The binder covers a mostly helical surface on a hemerythrin-like domain-containing protein from Alphaproteobacteria. Along that surface, greasy side chains alternate with polar and charged ones, and loops flank the helices.

Target sequence: MTFAADLILSSNVPFIKQGHPLIAKYVDEICEELACRKPLNEILAKIDQLMEDIEPYLLCKSECQAKHNCEPHIYPHDILQRLIDLRNTLSSFGDSMPPSVAVLETRQWAQLHIFSDDIHCQHCAKVLPKQ

Starting design, a 94-residue minibinder: SFEQYEELLEVVDENDFDEDAALDVLSLYFTFKKGIETGEMTFDEVAEQIKKQLKIVSKGYDVKDIKEFIKEHKKERPGDKILKLMLEEVKKLQ

Modelled complex:
Amino acid sequence: MTFAADLILSSNVPFIKQGHPLIAKYVDEICEELACRKPLNEILAKIDQLMEDIEPYLLCKSECQAKHNCEPHIYPHDILQRLIDLRNTLSSFGDSMPPSVAVLETRQWAQLHIFSDDIHCQHCAKVLPKQ
Amino acid sequence: SFEQYEELLEVVDENDFDEDAALDVLSLYFTFKKGIETGEMTFDEVAEQIKKQLKIVSKGYDVKDIKEFIKEHKKERPGDKILKLMLEEVKKLQ
């Protein structure tokens, strides 16, 4: 079970309910591949696929924030830039990085993003009915 | 740099801690540390998240094991405020 999956159950904010399962699924797959020492090119391709698939979620988040005038938090480009930075780190170190370190780096990216949404979208969560 | 991660992972090996529990707890620690360092989270926000997230993580493991793991890492970093908060919160879950 992923560390991120439990956060999804605590939110009724639509872009979180749709986007966080996507992030959790990719992170679990990437971390499992890292732990199993899968070829680096397969892991980097999965990160590239995550970059493509996360864009609609980031747009919905930005639109929600603008429409509801929510507290500022990590903007979509910061999240993508940090994912690019993670990809570059993994690519640069390759086999030199221990798998457990790579897993921690990947989880850190996801958790920081997910916790930021939980913290800074509290207004949206409080005014929206639970479904 | 890997150095900080490697030091904490050595504690896992030296004490024969559950690697899955260690990764879950260390993931939280490094995330909160990063959030503070970048200014994306305040200490009050971290304290609130520690309470929530340690409760979730503890459902998958023995709380005593998590507590001993945090205690051992705190010995390596005695002034670390995040580890202090994490230890305080895990003690409440026992």

The binder's first helix meets the target around F93, V101 and E105. Its second runs past target L104, Q108 and F115, the following loop reaches target I74 and R82, and its third helix lies by target I119. All structures and binding outcomes here are computed, not measured. Each mutant is built on, and compared with, the current lead. Edited residues always belong to the binder, and the partners they touch to the target.

## Mutant 1: E48F

Problem: E48, in helix 3, has no steady target contact. Hypothetically, would E48F make binding worse or better?

Solution: Worse, by prediction. The new ring rests against target K130, but that may be poor compensation for exposing a greasy group at the interface's edge.

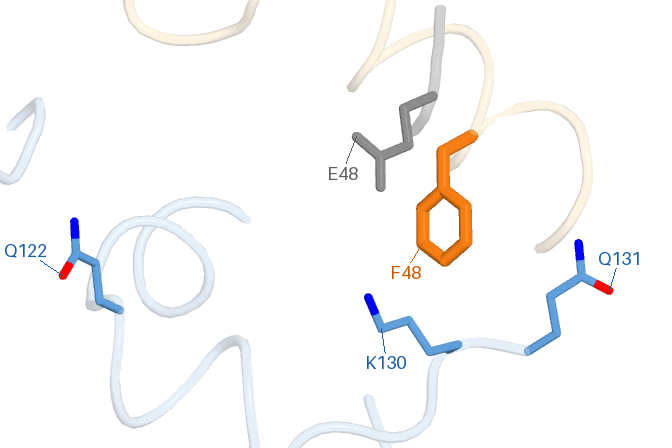
E48F near target Q122, K130 and Q131, with the old side chain gray, the new one orange and target residues blue. Dashes in these pictures mark polar contacts in a single prediction; the text goes by what most predictions agree on, which may be fewer bonds.

## Mutant 2: K34S

Problem: K34, in helix 2, lies against target Q108. Is K34S something I'd regret ordering?

Solution: Probably; predicted binding gets far worse, and no reliable bound structure emerges. Serine is presumably too short to cover Q108 as lysine's carbon chain does.

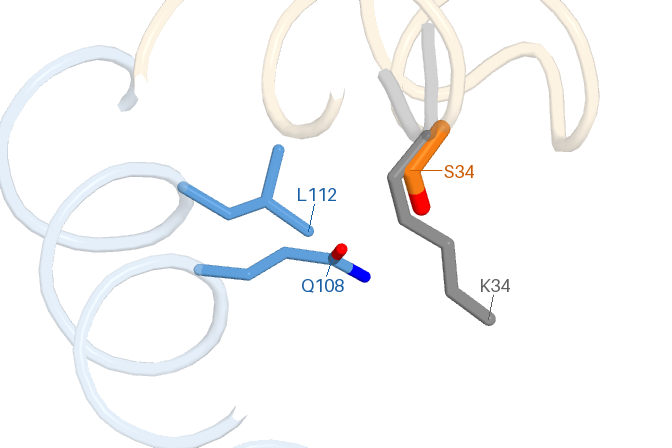
K34S beside target Q108 and L112.

## Mutant 3: G35Y

Problem: G35, in helix 2, only grazes target L112. Does the G35Y mutant hold on more tightly?

Solution: Seemingly not; its predicted grip loosens drastically, and its placement becomes uncertain. Glycine may let the helix approach closely, leaving no room for a ring.

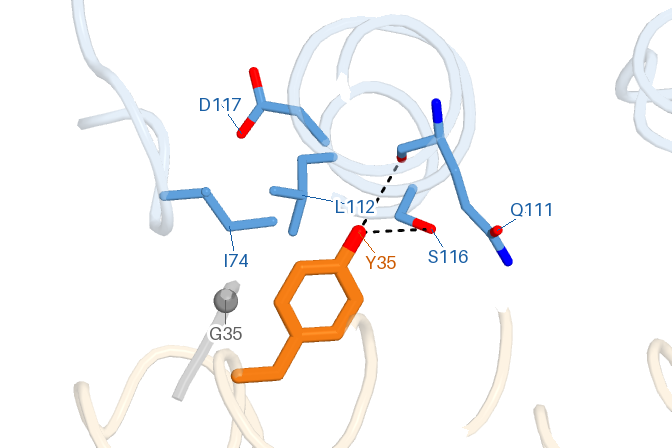
G35Y among target I74, Q111, L112, S116 and D117.

## Mutant 4: Q53R

Problem: Q53, in helix 3, touches target L7 and F115. In which direction does Q53R push binding?

Solution: Downward, in the prediction. Arginine hydrogen-bonds to the L7 backbone and forms a salt bridge with D118, but leaves F115. Exposed polar links may be worth less than covering that ring.

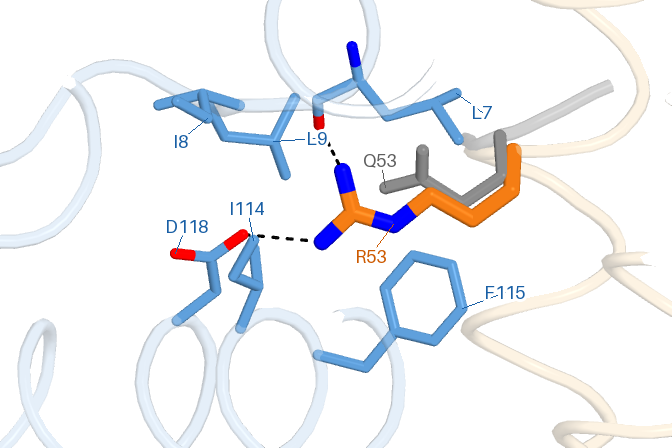
Q53R near target L7, F115 and D118.

## Mutant 5: F32N

Problem: F32, in helix 2, packs against target F115. Does binding get worse or better with F32N?

Solution: Far worse, most likely, with no dependable docking predicted. A small polar amide is probably a poor substitute for ring-against-ring packing.

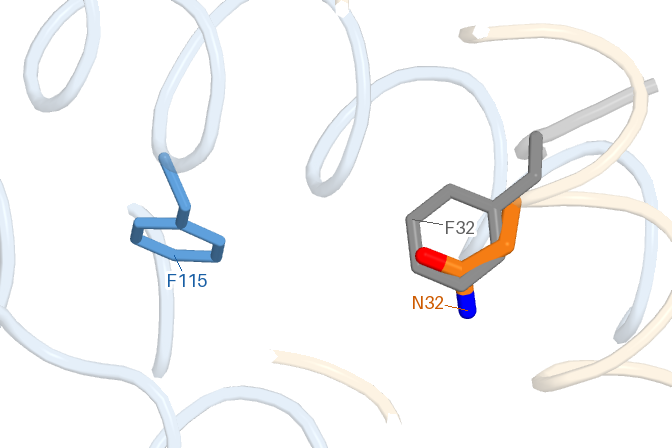
F32N beside target F115.

## Mutant 6: Y5K

Problem: Y5, in helix 1, lies across target V101, L104 and E105, hydrogen-bonding to the last. If we introduce Y5K, should we expect improvement?

Solution: Yes, improvement is expected, and this becomes the current lead. Lysine keeps the packing, forms a salt bridge with E105 and hydrogen-bonds to Q108. Its greasy stem and positive tip seem to suit a hydrophobic patch bordered by an acid.

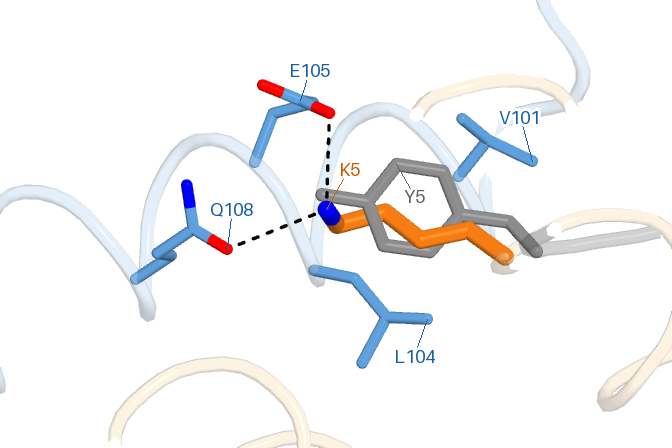
Y5K with target V101, L104, E105 and Q108.

## Mutant 7: T31A and E40V

Problem: T31, in helix 2, hydrogen-bonds to target Q111 and touches L112 and F115. Loop residue E40 touches target I74 and L112 and pairs with R82. Would T31A plus E40V make binding worse or better?

Solution: Worse, as modelled. A31 merely touches Q111, while V40 keeps I74 and L112 but drops R82. Both lose polar links, so either could be responsible.

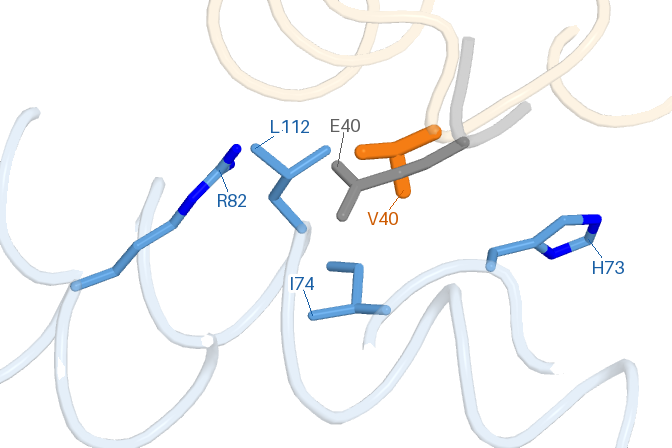
E40V among target H73, I74, R82 and L112.

## Mutant 8: K5L

Problem: K5 covers target V101 and L104 and bonds with E105 and Q108. Would I regret ordering K5L?

Solution: Probably; predicted binding gets worse. Leucine retains V101 and L104 but loses both polar partners, suggesting that greasy packing supplies only part of lysine's value.

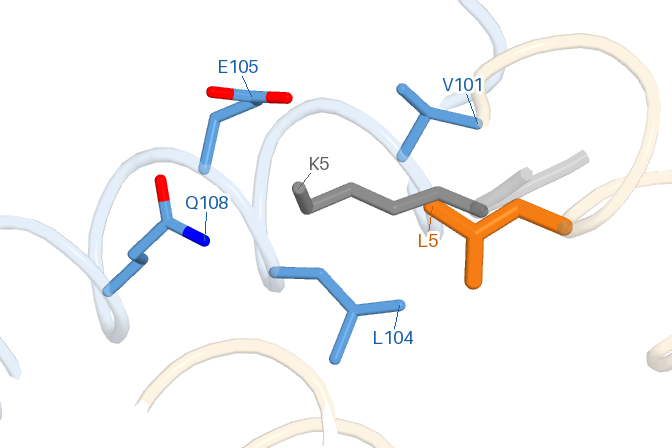
K5L with target V101, L104, E105 and Q108.

## Mutant 9: F2I and K5F

Problem: F2, in helix 1, nestles among target F93, M97, P98 and V101, while K5 pairs with E105. Does the F2I, K5F mutant hold on more tightly?

Solution: Seemingly not; its computed grip is far looser. I2 loses M97 and P98, and F5 packs without bonding to E105 or Q108. The two losses may compound.

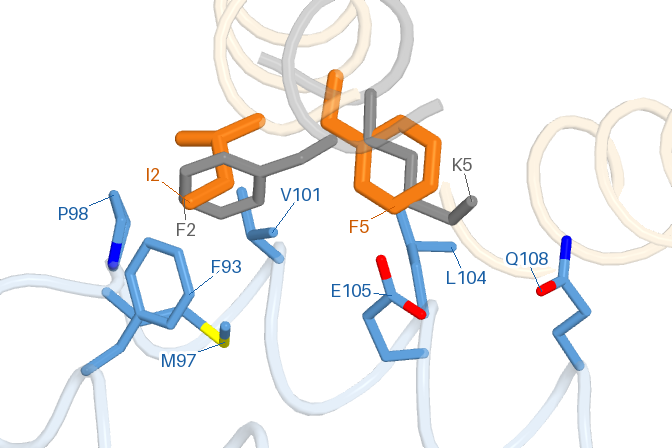
F2I and K5F along target F93, M97, V101 and E105.

## Mutant 10: F2V and K5Y

Problem: F2 again covers the patch around target F93, and K5 bonds with E105 and Q108. Which way does F2V with K5Y push binding?

Solution: Downward, by prediction. V2 reaches only V101, and Y5 hydrogen-bonds to Q108 but cannot form the salt bridge. Tyrosine already trailed lysine here, so valine's share is unclear.

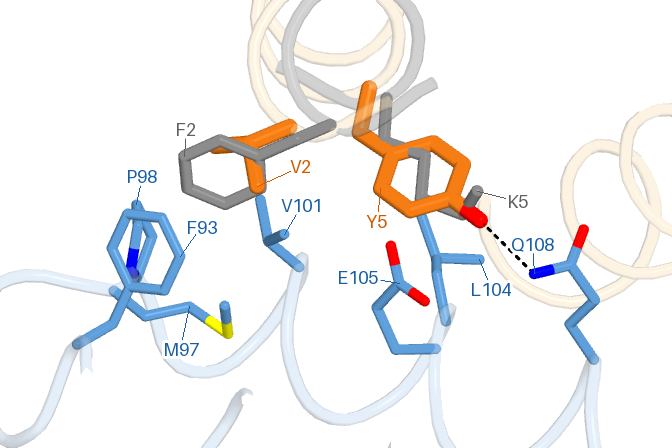
F2V and K5Y along target F93, V101, E105 and Q108.

## Mutant 11: K34L and E40Y

Problem: K34 rests on target Q108, and E40 touches I74 and L112 while pairing with R82. Does binding get worse or better with K34L and E40Y?

Solution: Better, most likely, so both edits join the current lead. L34 still covers Q108. Y40 keeps I74 and L112, and trades the salt bridge for packing and a hydrogen bond with R82. Binder M41 also gains target L112 and F115. Fuller packing plausibly explains the predicted gain, though neither edit can be credited alone.

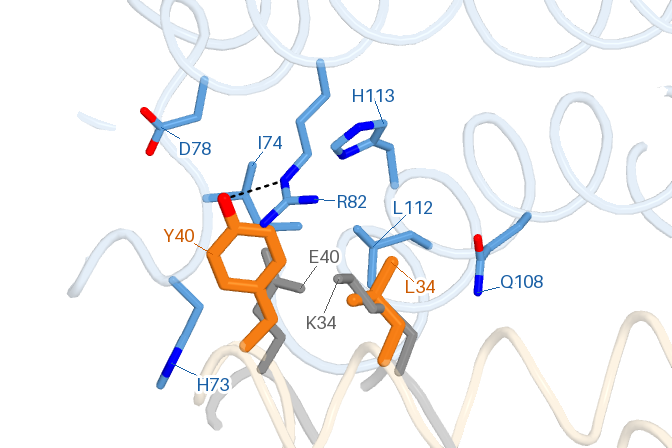
K34L and E40Y near target I74, R82, Q108 and L112.

## Mutant 12: T31N and I56Y

Problem: T31 sits among target Q111, L112 and F115, and I56, in helix 3, touches target D6. Should we expect T31N with I56Y to improve the binder?

Solution: No, expect a steep decline, with no trustworthy bound structure. Asparagine may fit threonine's niche badly, or tyrosine may crowd D6; the pair cannot tell us which.

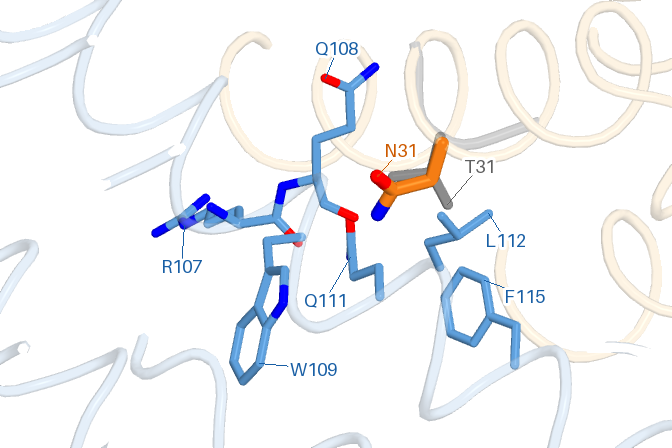
T31N overlaid on the current lead's pose, near target Q111, L112 and F115.

## Mutant 13: F2Y

Problem: F2 contacts target F93, M97, P98 and V101. Hypothetically, would F2Y make binding worse or better?

Solution: Neither, in the prediction, and F2 stays. Tyrosine keeps F93 and M97, hydrogen-bonds to T89 and touches E105, but gives up P98 and V101. The exchange looks roughly even.

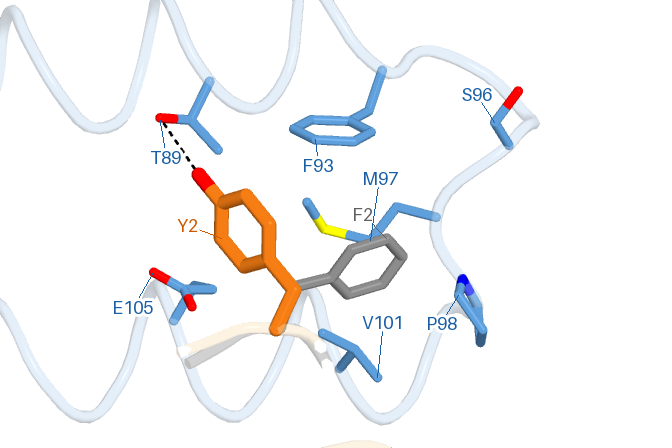
F2Y among target T89, F93, M97 and E105.

## Mutant 14: E45F

Problem: E45, in helix 3, touches target I119 and hydrogen-bonds to H120. Is E45F an order I'd regret?

Solution: Probably; computed binding weakens. The ring reaches F115 and I119 but abandons H120, and binder M41 and Q49 each lose packing nearby. It may be displacing its neighbors as well as costing a hydrogen bond.

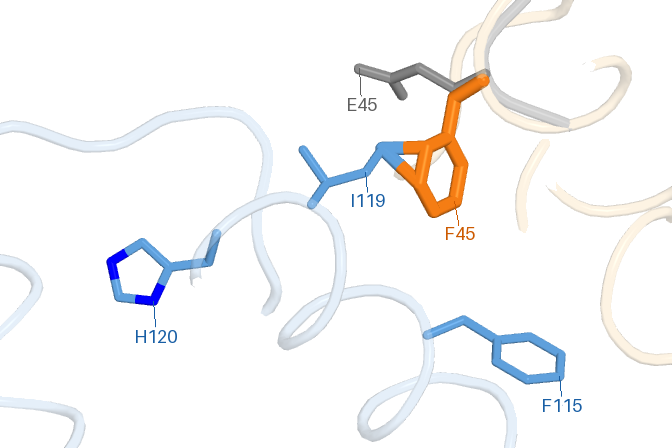
E45F with target F115, I119 and H120.

## Mutant 15: L26Q

Problem: L26, in helix 2, leans on target L104. Does the L26Q mutant hold on more tightly?

Solution: Seemingly not; its modelled grip loosens. Glutamine still touches L104, but binder L9 no longer does. A polar amide probably unsettles this cluster of leucines.

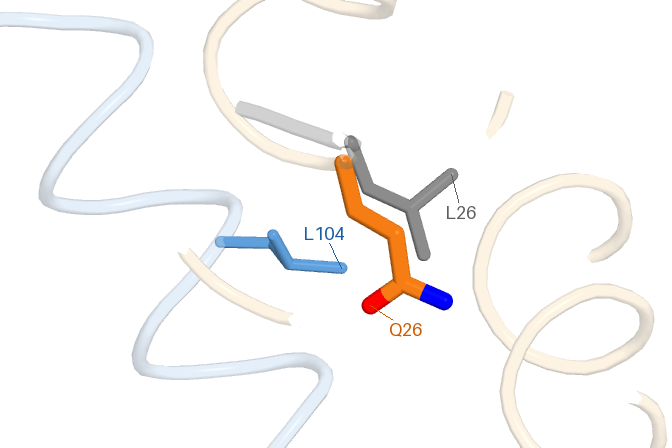
L26Q beside target L104.

## Mutant 16: K74M

Problem: Binder K74, in helix 4, makes no lasting contact with the target. In which direction does K74M push binding?

Solution: Nowhere; predicted binding stays put, and the edit is not kept. Methionine finds no partner either, as expected this far from the interface.

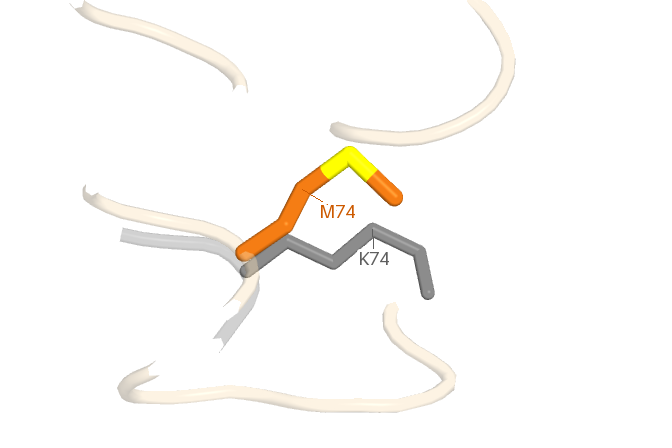
K74M, with no target residue close enough to draw.

## Mutant 17: L28S and Q53W

Problem: L28, in helix 2, and Q53, in helix 3, both pack against target F115. Does binding get worse or better with L28S and Q53W?

Solution: Worse, most likely. S28 hydrogen-bonds to Q111 instead, and W53 only brushes L7 and F115. Uncovering F115 is a plausible cause, though the edits are not separated.

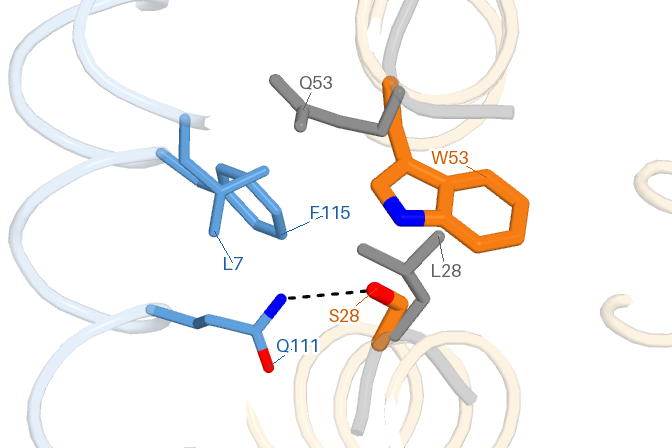
L28S and Q53W near target L7, Q111 and F115.

## Mutant 18: R77V

Problem: R77, in a binder loop, has no steady partner on the target. If we introduce R77V, should we expect improvement?

Solution: Yes, improvement is expected, and R77V enters the current lead. Valine has no steady partner either, so the contacts do not explain the gain.

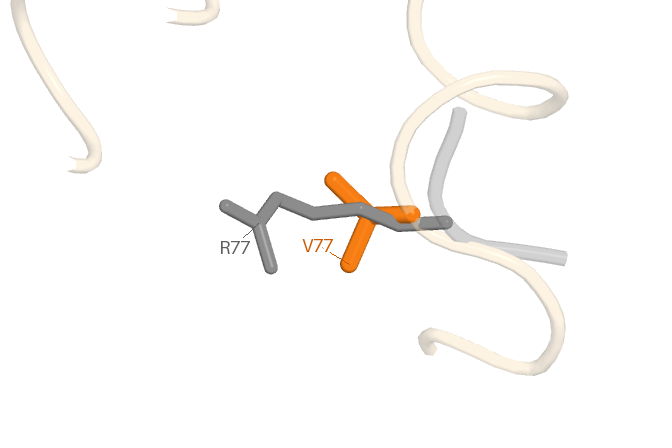
R77V, with no target residue near enough to show.

## Mutant 19: E45V

Problem: E45 lies against target I119 and hydrogen-bonds to H120. Would E45V make binding worse or better?

Solution: Worse, by prediction. Valine keeps I119 but cannot bond to H120. With a small and a large hydrophobic replacement both falling short, glutamate's polar tip probably matters.

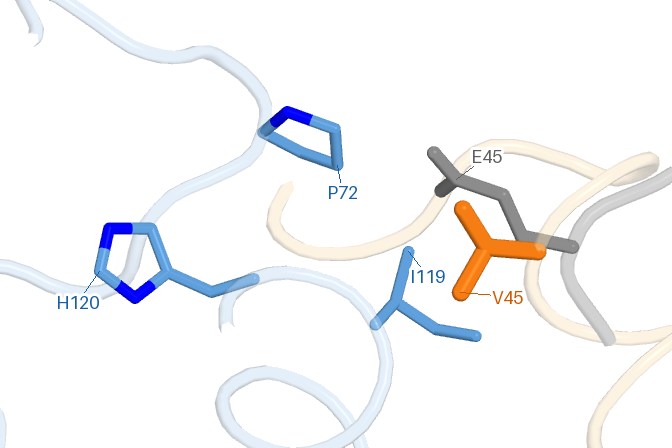
E45V near target P72, I119 and H120.

## What this target wants

The best design carries Y5K, K34L, E40Y and R77V. It is predicted to bind far better than the start, with a confidently modelled interface.

Final sequence: SFEQKEELLEVVDENDFDEDAALDVLSLYFTFKLGIETGYMTFDEVAEQIKKQLKIVSKGYDVKDIKEFIKEHKKEVPGDKILKLMLEEVKKLQ

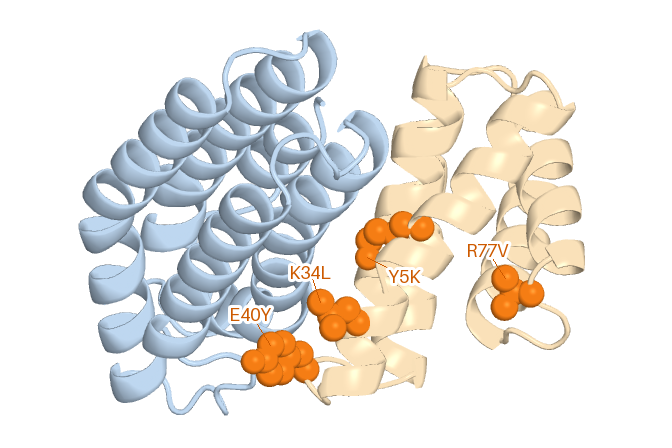
The whole final complex, with the target pale blue, the binder pale orange and side chains that differ from the start as orange spheres.

The predictions favor covering the target's hydrophobic ridge. Its F115 is surrounded by binder L28, T31, F32, M41, Q49 and Q53, with the ring at 32 looking especially important. Target L104 suits greasy neighbors such as binder L26, and the patch at target F93 accepts phenylalanine or tyrosine at binder position 2.

Around that ridge, the predictions favor side chains that both pack and bond: lysine at 5 for target E105, threonine at 31 for Q111, and glutamate at 45 for H120. Tyrosine at 40, against target R82, does well together with leucine at 34, against Q108. Valine at 77 is favored for reasons the interface does not reveal.

They argue against bulk at G35, a short serine at 34, polar replacements at 26 and 32, and purely greasy ones at 5, 45 and 48. Above all, they discourage giving up packing on target F115, even in exchange for new hydrogen bonds or a salt bridge.